Biochemist: The target is a helix-turn-helix domain-containing protein from the Terrabacteria group.

Target sequence: MAEIAAFLASWQVDTQHVRERMYRAPTPRERERWHALWLLAQGWSANKVAELLERDAHTIGGWLAAFERDGPAGLTFEQTGGPPPPLGPRPRRD

Starting antibody Fv: VH: QVQLQQSGAELMKPGASVKISCKSTGYTITDNEMEWIKQRPGHGLEWIGEIDPKQGTTNYNEKFKGKATFTADTSSNTAYMQLSSLTFEDSAVYYCARLVFKGGLFGMDYWGQGTSVTVSS VL: DIVMTQSPSSLSASLGGRVTITCKASQDINIILGWYQHRPGKGPRLLIHYAKLLQPGIPSRFSGGGSGRDYSFNISNLEPEDIATYYCLQFLPPLTFGGGTKLEIK

A model of the two together, with the target as the first chain:
């Protein structure tokens, strides 16, 4: 969890990208997941993020794990059970 | 202490251009985006757009594309908005505001005092 | 563009009283909404961000809530300094304000 900012950087996800996805992702649920990820990266605990968003902390943890695994694709629901789509250029995963 | 100090009131003729300054103290303008807001008399607030002084990138409300141009001078810690081809509808009070999107905060936490622009024959 | 429908457009209340102002968004804005106070002759002031989080230094008699499309803002224990126009603001570009609520104290 303390390395969330490093995970963002490893996926070439900066502040502007996060803000754009928080506002313009196609569904409220995708926007919410980006919002949760951003708050975690700003040092909020999963419990505090869960309280703000009216979710449980397990749900927040699941969204973080999906991002750690698949990057931005892990926060979308465009896929059910298939491999994640290729992403643009990125450093290897931690 | 953060302060945004705007340039003084302007009396302008139709067709002219005006440049409003927004000098920041207490923080470095490359740390935050700067928003620009219009308030016509008897009307509410309207978002003109924003500039990211670190990257030099801008995002304009479509209504103001071609009307407003944002710049920033990092050495003087000052943001600018130029309004071109002034008309009577450009008569308003204009605000700059700092956008915070860090540390779990999100909003326009500091505003300038406003700059009155009056366009008259 | 996201339309913010703010109600009421004006209201009058007694010192020490309580008022409620609402904003309804034309689509879900995921609590990315702030409340601002605009006193005559001054620049606007941020009161609440993320729909319900109080800005540091703002008295706790100001509060907010809501989610999705429906948001509310409350002032309790009204004081003379609360005479102002209040706006909600949503942050999905283009950023849009509610129409404002002019508060008078009788």
């Amino acid at each position: 969890m303390a390395e969330i900012a490093a995970f963002l950087a490893s996926w070439q996800v900066d502040t502007q990208h996060v803000r754009e996805r928080m506002y313009r992702a196609p569904t409220p649920r995708e926007r919410e997941r980006w919002h949760a990820l951003w708050l975690l990266a700003q040092g909020w605990s999963a419990n505090k993020v869960a309280e703000l968003l009216e979710r449980d902390a397990h749900t927040i943890g699941g969204w973080l794990a999906a991002f750690e695994r698949d990057g931005p694709a892990g926060l979308t629901f465009e896929q059910t059970g298939g491999p994640p789509p290729p992403l643009g250029p990125r450093p290897r995963r931690d | 202490q953060v302060q945004l100090q705007q340039s003084g009131a302007e009396l302008m003729k139709p067709g002219a251009s005006v440049k409003i300054s927004c000098k920041s103290t207490g923080y470095t303008i490359t740390d935050n985006e700067m928003e620009w807001i219009k308030q016509r008399p008897g009307h509410g607030l309207e978002w003109i757009g924003e500039i990211d002084p670190k990257q030099g990138t801008t995002n304009y409300n479509e209504k103001f594309k071609g009307k407003a141009t944002f710049t920033a001078d990092t050495s003087s810690n000052t943001a600018y908005m130029q309004l071109s081809s002034l008309t009577f509808e450009d008569s308003a009070v204009y605000y700059c505001a700092r956008l915070v999107f860090k540390g779990g905060l999100f909003g326009m936490d500091y505003w300038g005092q406003g700059t009155s622009v009056t366009v008259s024959s | 563009d996201i339309v913010m429908t703010q109600s009421p457009s004006s209201l009058s209340a007694s010192l020490g009283g309580r008022v409620t102002i609402t904003c309804k968004a034309s689509q879900d804005i995921n609590i990315i909404l702030g409340w601002y106070q605009h006193r005559p002759g001054k620049g606007p002031r941020l009161l609440i961000h993320y729909a319900k989080l109080l800005q540091p230094g703002i008295p706790s008699r100001f509060s907010g809530g809501g989610s999705g499309r429906d948001y509310s803002f409350n002032i309790s224990n009204l004081e003379p300094e609360d005479i102002a126009t209040y706006y909600c603001l949503q942050f999905l570009p283009p950023l849009t304000f509610g129409g404002g609520t002019k508060l008078e104290i009788k």

Structural biologist: Every structure here, and every rise, fall or lack of change in binding, is a computational estimate rather than a measurement.

Biochemist: I number each chain sequentially, marking heavy and light residues H: and L: and leaving target residues unprefixed. What does H:L99->M + H:F101->E + L:I32->K do?

Structural biologist: Computed binding goes up sharply, making this the current lead. The starting antibody has no reliable placement, but now H:E101 forms a salt bridge with R19 and lies against W38. L:K32 nestles among M22, Y23 and H35, hydrogen-bonding to H35. H:M99 makes no consistent contact, so the charged pair seems the likelier cause, though no mutation is isolated.

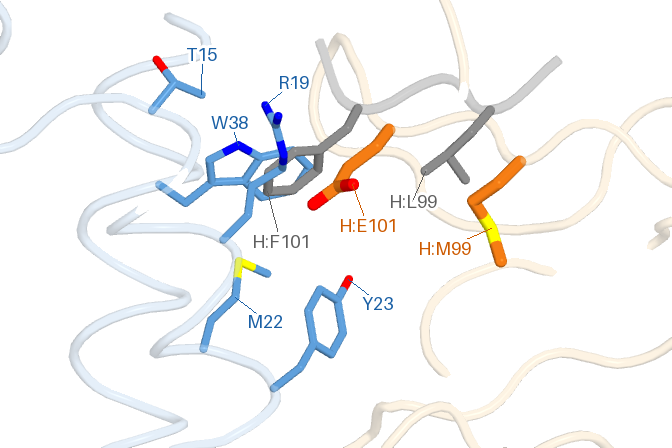
H:F101->E and H:L99->M near R19, Y23 and W38, with old side chains gray, new ones orange and target residues blue. Only one of the repeated predictions is pictured each time, with dashes for its possible hydrogen bonds; the description keeps to bonds found in a majority of the models.

Biochemist: Building on that, what about H:G104->L + L:I31->D?

Structural biologist: Predicted affinity decreases greatly, and no dependable complex emerges. In the current lead, H:G104 grazes W38, L39, Q42 and W44, while L:I31 rests on H35 and L52. Leucine may crowd the first site, and aspartate may suit the partly hydrophobic second one poorly.

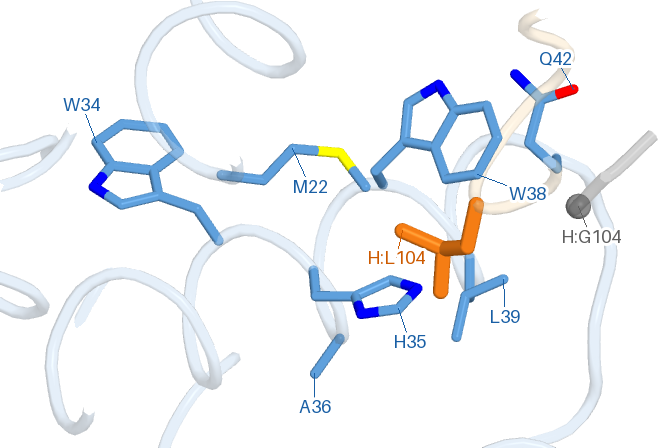
H:G104->L overlaid on the earlier pose, near W38, L39 and Q42.

Biochemist: How does H:E101->Q + L:P93->Y fare?

Structural biologist: It is predicted to impair binding severely, leaving the antibody's position uncertain. Glutamine lacks the charge that pairs H:E101 with R19, and tyrosine replaces a compact proline against R24. Either could be responsible.

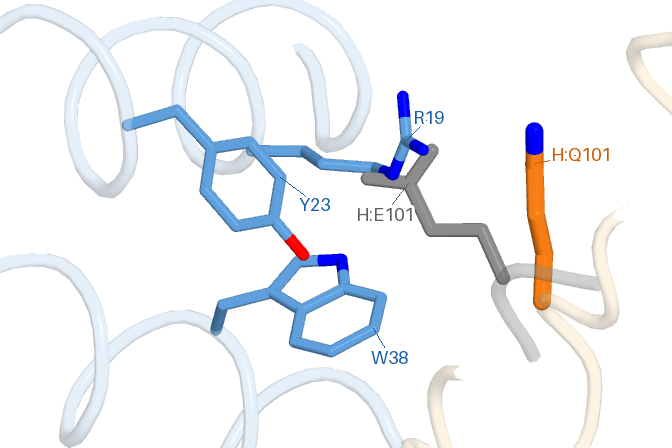
H:E101->Q with R19, Y23 and W38.

Biochemist: And H:F106->L + L:K52->G + L:P93->I?

Structural biologist: Computed binding goes down steeply, with no trustworthy arrangement. L:K52 hydrogen-bonds to the backbone of E51 and L52 and forms a salt bridge with E54, all through a side chain that glycine lacks. The other mutations may disturb packing at Y23 and R24.

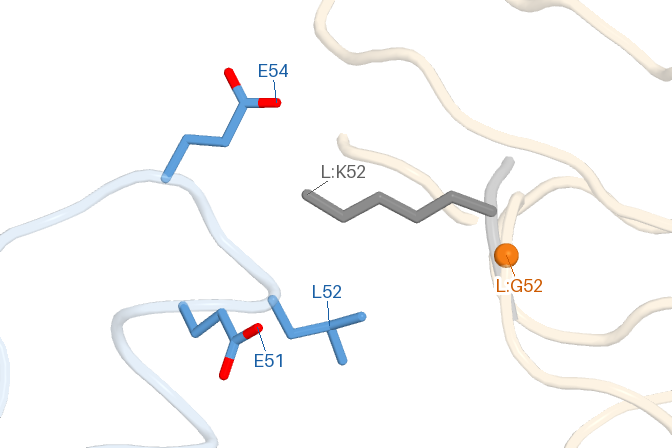
L:K52->G beside E51, L52 and E54.

Biochemist: What happens with H:T58->A + L:I29->T?

Structural biologist: Predicted binding is greatly improved, and both mutations join the current lead. Neither position steadily contacts the target before or after, so direct contacts don't explain it. Elsewhere, H:E33 gains a salt bridge with R19, L:I31 reaches target L53, and L:K32 hydrogen-bonds to the M22 backbone. Hydrogen bonds from H:G103 to Q42 and W44, and from L:Y50 to Y23, disappear. The loops may be settling differently.

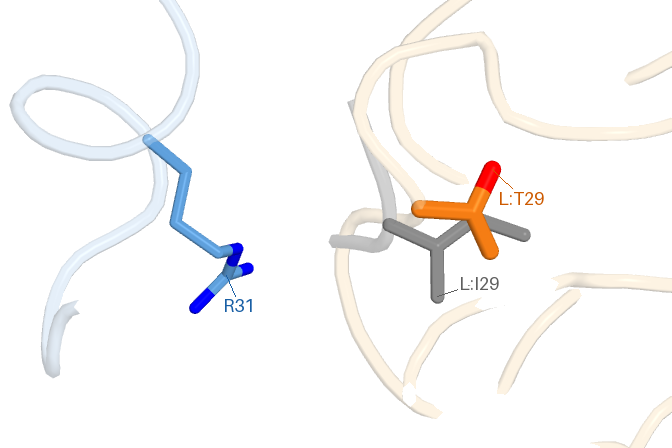
L:I29->T shown with R31.

Biochemist: From there, what does H:E101->F + L:N30->D give?

Structural biologist: A large decrease in predicted affinity. H:F101 lies against R19, M22, Y23 and W38, but cannot keep glutamate's salt bridge with R19 or hydrogen bond to Y23. L:D30 trades hydrogen bonds to R31 and the P28 backbone for a salt bridge with R31. The new contacts apparently fail to repay those lost.

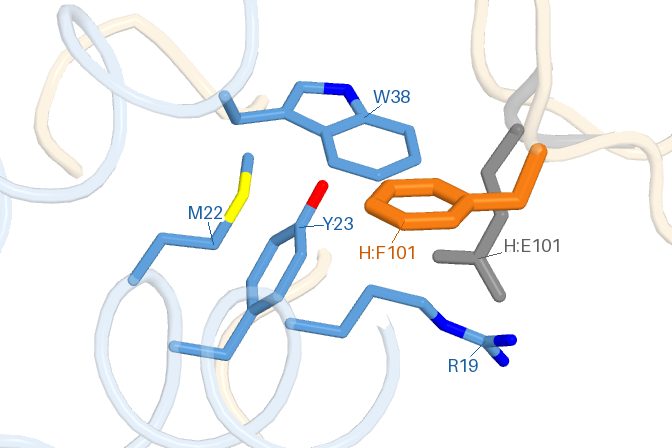
H:E101->F near R19, M22, Y23 and W38, with the old binder overlaid on the new pose.

Biochemist: What about the round with H:F106->L + L:N30->D + L:Y50->D?

Structural biologist: Predicted binding is strongly reduced, and the complex is poorly defined. L:Y50 normally hydrogen-bonds to H35 and fits against H35, L39 and L52. Burying a short, charged aspartate there is probably costly, though the accompanying mutations may contribute.

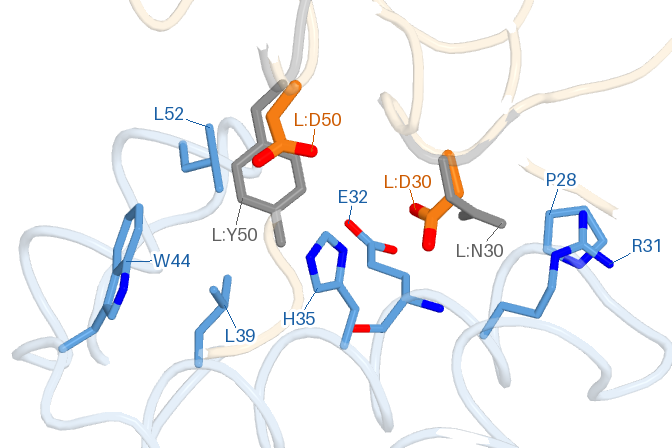
L:N30->D and L:Y50->D on the earlier pose, near P28, R31, H35 and L52.

Biochemist: And H:E33->D + H:E101->R + L:L92->R?

Structural biologist: Computed binding goes far down, without a credible placement. Of the glutamates pairing with R19, one is shortened and the other reversed in charge. Another arginine replaces L:L92, which sits against Y23 and R31. Repulsion from the target's arginines is a plausible cause.

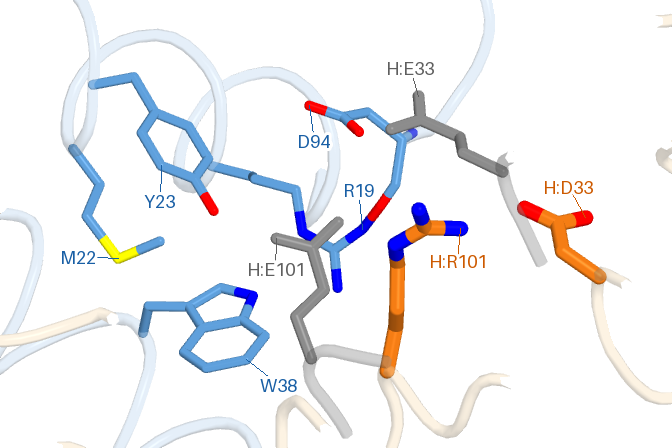
H:E101->R and H:E33->D with R19, M22, Y23 and W38.

Biochemist: How about H:G104->R + L:L53->Y + L:F91->Y?

Structural biologist: Together they are predicted to impair binding greatly, and the fit becomes uncertain. The original residues skim W44, rest on L52 and brush Y23, respectively. Each replacement is larger, so crowding is possible.

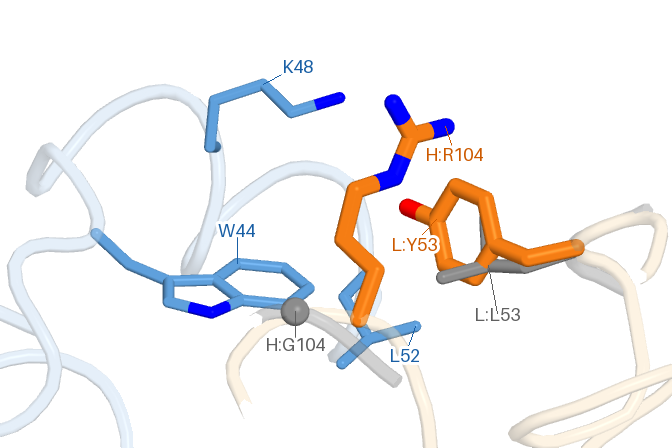
L:L53->Y and H:G104->R on the earlier pose, beside W44, K48 and L52.

Biochemist: What comes of H:G104->N + L:Y50->F + L:P93->V?

Structural biologist: Predicted affinity decreases markedly. H:N104 settles against W44, and L:F50 contacts H35, W38 and L52, but without the hydroxyl its hydrogen bond to H35 is gone. L:V93 only grazes R24, whereas proline fits against Y23 and R24. H:E101 also loses its hydrogen bond to Y23. These losses seem to outweigh the added packing.

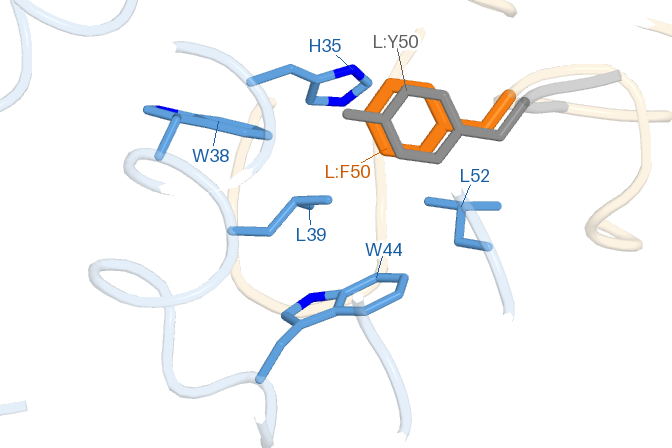
L:Y50->F among H35, W38, L39 and L52.

Biochemist: And H:M99->E + H:E101->R + L:D28->N?

Structural biologist: Predicted binding is much reduced. H:E99 gains a salt bridge with R19, but H:R101 puts a positive charge beside that same arginine and loses glutamate's hold on Y23. L:N28 preserves the contacts with P28 and R31, so the charge reversal is the main suspect.

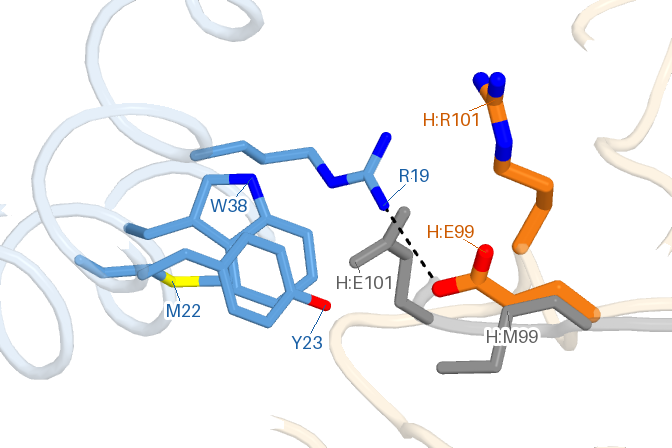
H:E101->R and H:M99->E around R19 and Y23.

Biochemist: What does L:Y50->L + L:P93->I do?

Structural biologist: Computed binding goes down a long way. L:L50 keeps L52 but loses H35 and L39, and L:I93 has no lasting contact with the target. Hydrophobic character alone appears insufficient to replace this pair of rings.

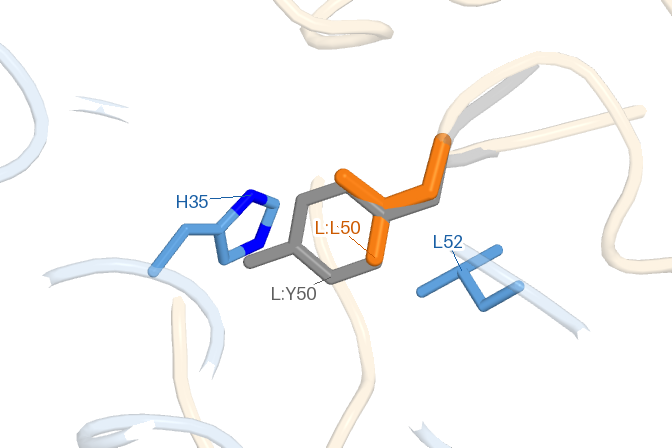
L:Y50->L near H35 and L52, with the old binder overlaid on the new pose.

Biochemist: How does L:L53->F + L:F91->W turn out?

Structural biologist: Predicted affinity decreases sharply, with no convincing complex. These positions, beside L52 and Y23, grow again, this time with H:G104 intact. That suggests at least one has little room to spare.

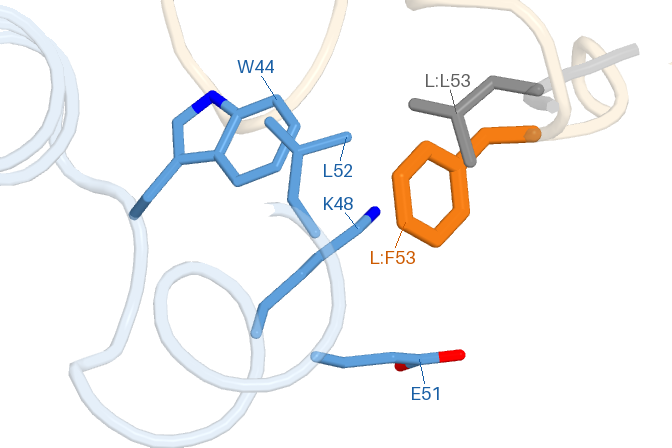
L:L53->F with W44, K48, E51 and L52.

Biochemist: And the round with L:I31->V + L:Y50->G + L:P93->H?

Structural biologist: It is predicted to impair binding heavily, and the antibody cannot be placed reliably. Valine trims a side chain touching target L52 and L53, glycine removes the ring against H35, and histidine replaces the proline beside Y23 and R24. Lost packing is a reasonable guess.

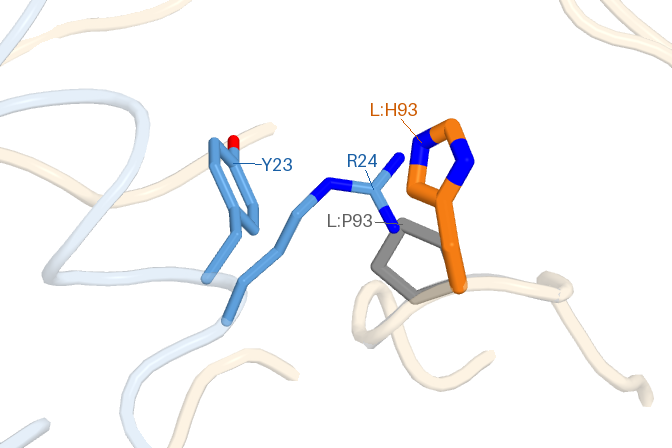
L:P93->H on the earlier pose, next to Y23 and R24.

Biochemist: What about L:I31->W + L:Y50->V?

Structural biologist: Predicted binding is greatly reduced, and the arrangement is unresolved. Both original residues lean on L52. Tryptophan may be too bulky there, while valine cannot supply tyrosine's hydrogen bond to H35.

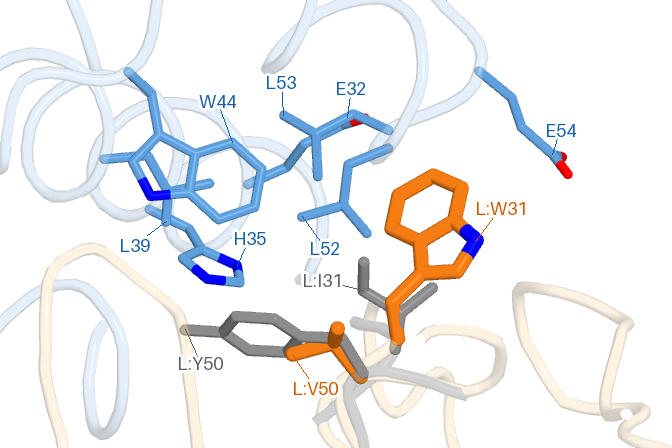
L:I31->W and L:Y50->V on the earlier pose, near H35, L39, L52 and L53.

Biochemist: And H:K102->S + H:G104->R + L:N30->A?

Structural biologist: Computed binding goes down steeply. H:S102 brushes Q42 as lysine does, and H:R104 loses glycine's faint touch on W44. L:A30 only grazes H35, giving up hydrogen bonds to P28 and R31, and the L:D28 backbone also lets go of R31. Loss of this polar network may explain the result, though the mutations aren't separated.

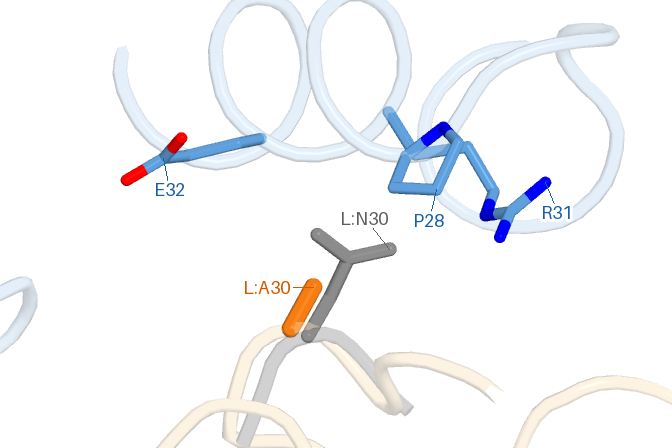
L:N30->A beside P28, R31 and E32.

Biochemist: Which design is best overall?

Structural biologist: The one carrying H:T58->A + H:L99->M + H:F101->E + L:I29->T + L:I32->K. Its predicted binding is greatly improved over the start, with moderate confidence in the modelled interface.

Final sequence: VH: QVQLQQSGAELMKPGASVKISCKSTGYTITDNEMEWIKQRPGHGLEWIGEIDPKQGTANYNEKFKGKATFTADTSSNTAYMQLSSLTFEDSAVYYCARMVEKGGLFGMDYWGQGTSVTVSS VL: DIVMTQSPSSLSASLGGRVTITCKASQDTNIKLGWYQHRPGKGPRLLIHYAKLLQPGIPSRFSGGGSGRDYSFNISNLEPEDIATYYCLQFLPPLTFGGGTKLEIK

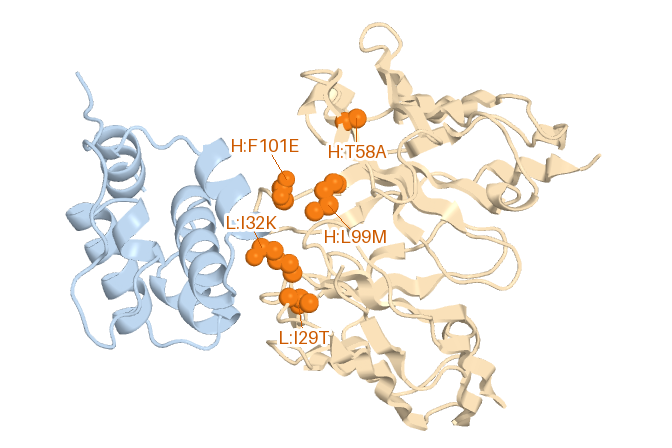
The whole final complex, with the target pale blue, the binder pale orange and side chains that differ from the start as orange spheres.

Biochemist: So what does this target want from a binder?

Structural biologist: The predictions favor acidic side chains at H:E33 and H:E101 facing R19, with the light chain carrying most of the remaining interface. There they favor long, basic side chains at L:K32, by M22, Y23 and H35, and at L:K52, opposite E54. L:Y50 supplies a ring that can hydrogen-bond to H35, while L:N30 and the L:D28 backbone offer polar partners for R31. Modestly sized nonpolar residues complete the fit: L:I31 and L:L53 against L52, and L:L92 and L:P93 against Y23.

The predictions argue against removing the negative charge at H:E101, replacing L:Y50 or L:P93, and adding bulk at H:G104, L:L53 or L:F91. Because every round combines mutations, each single-position preference remains an inference.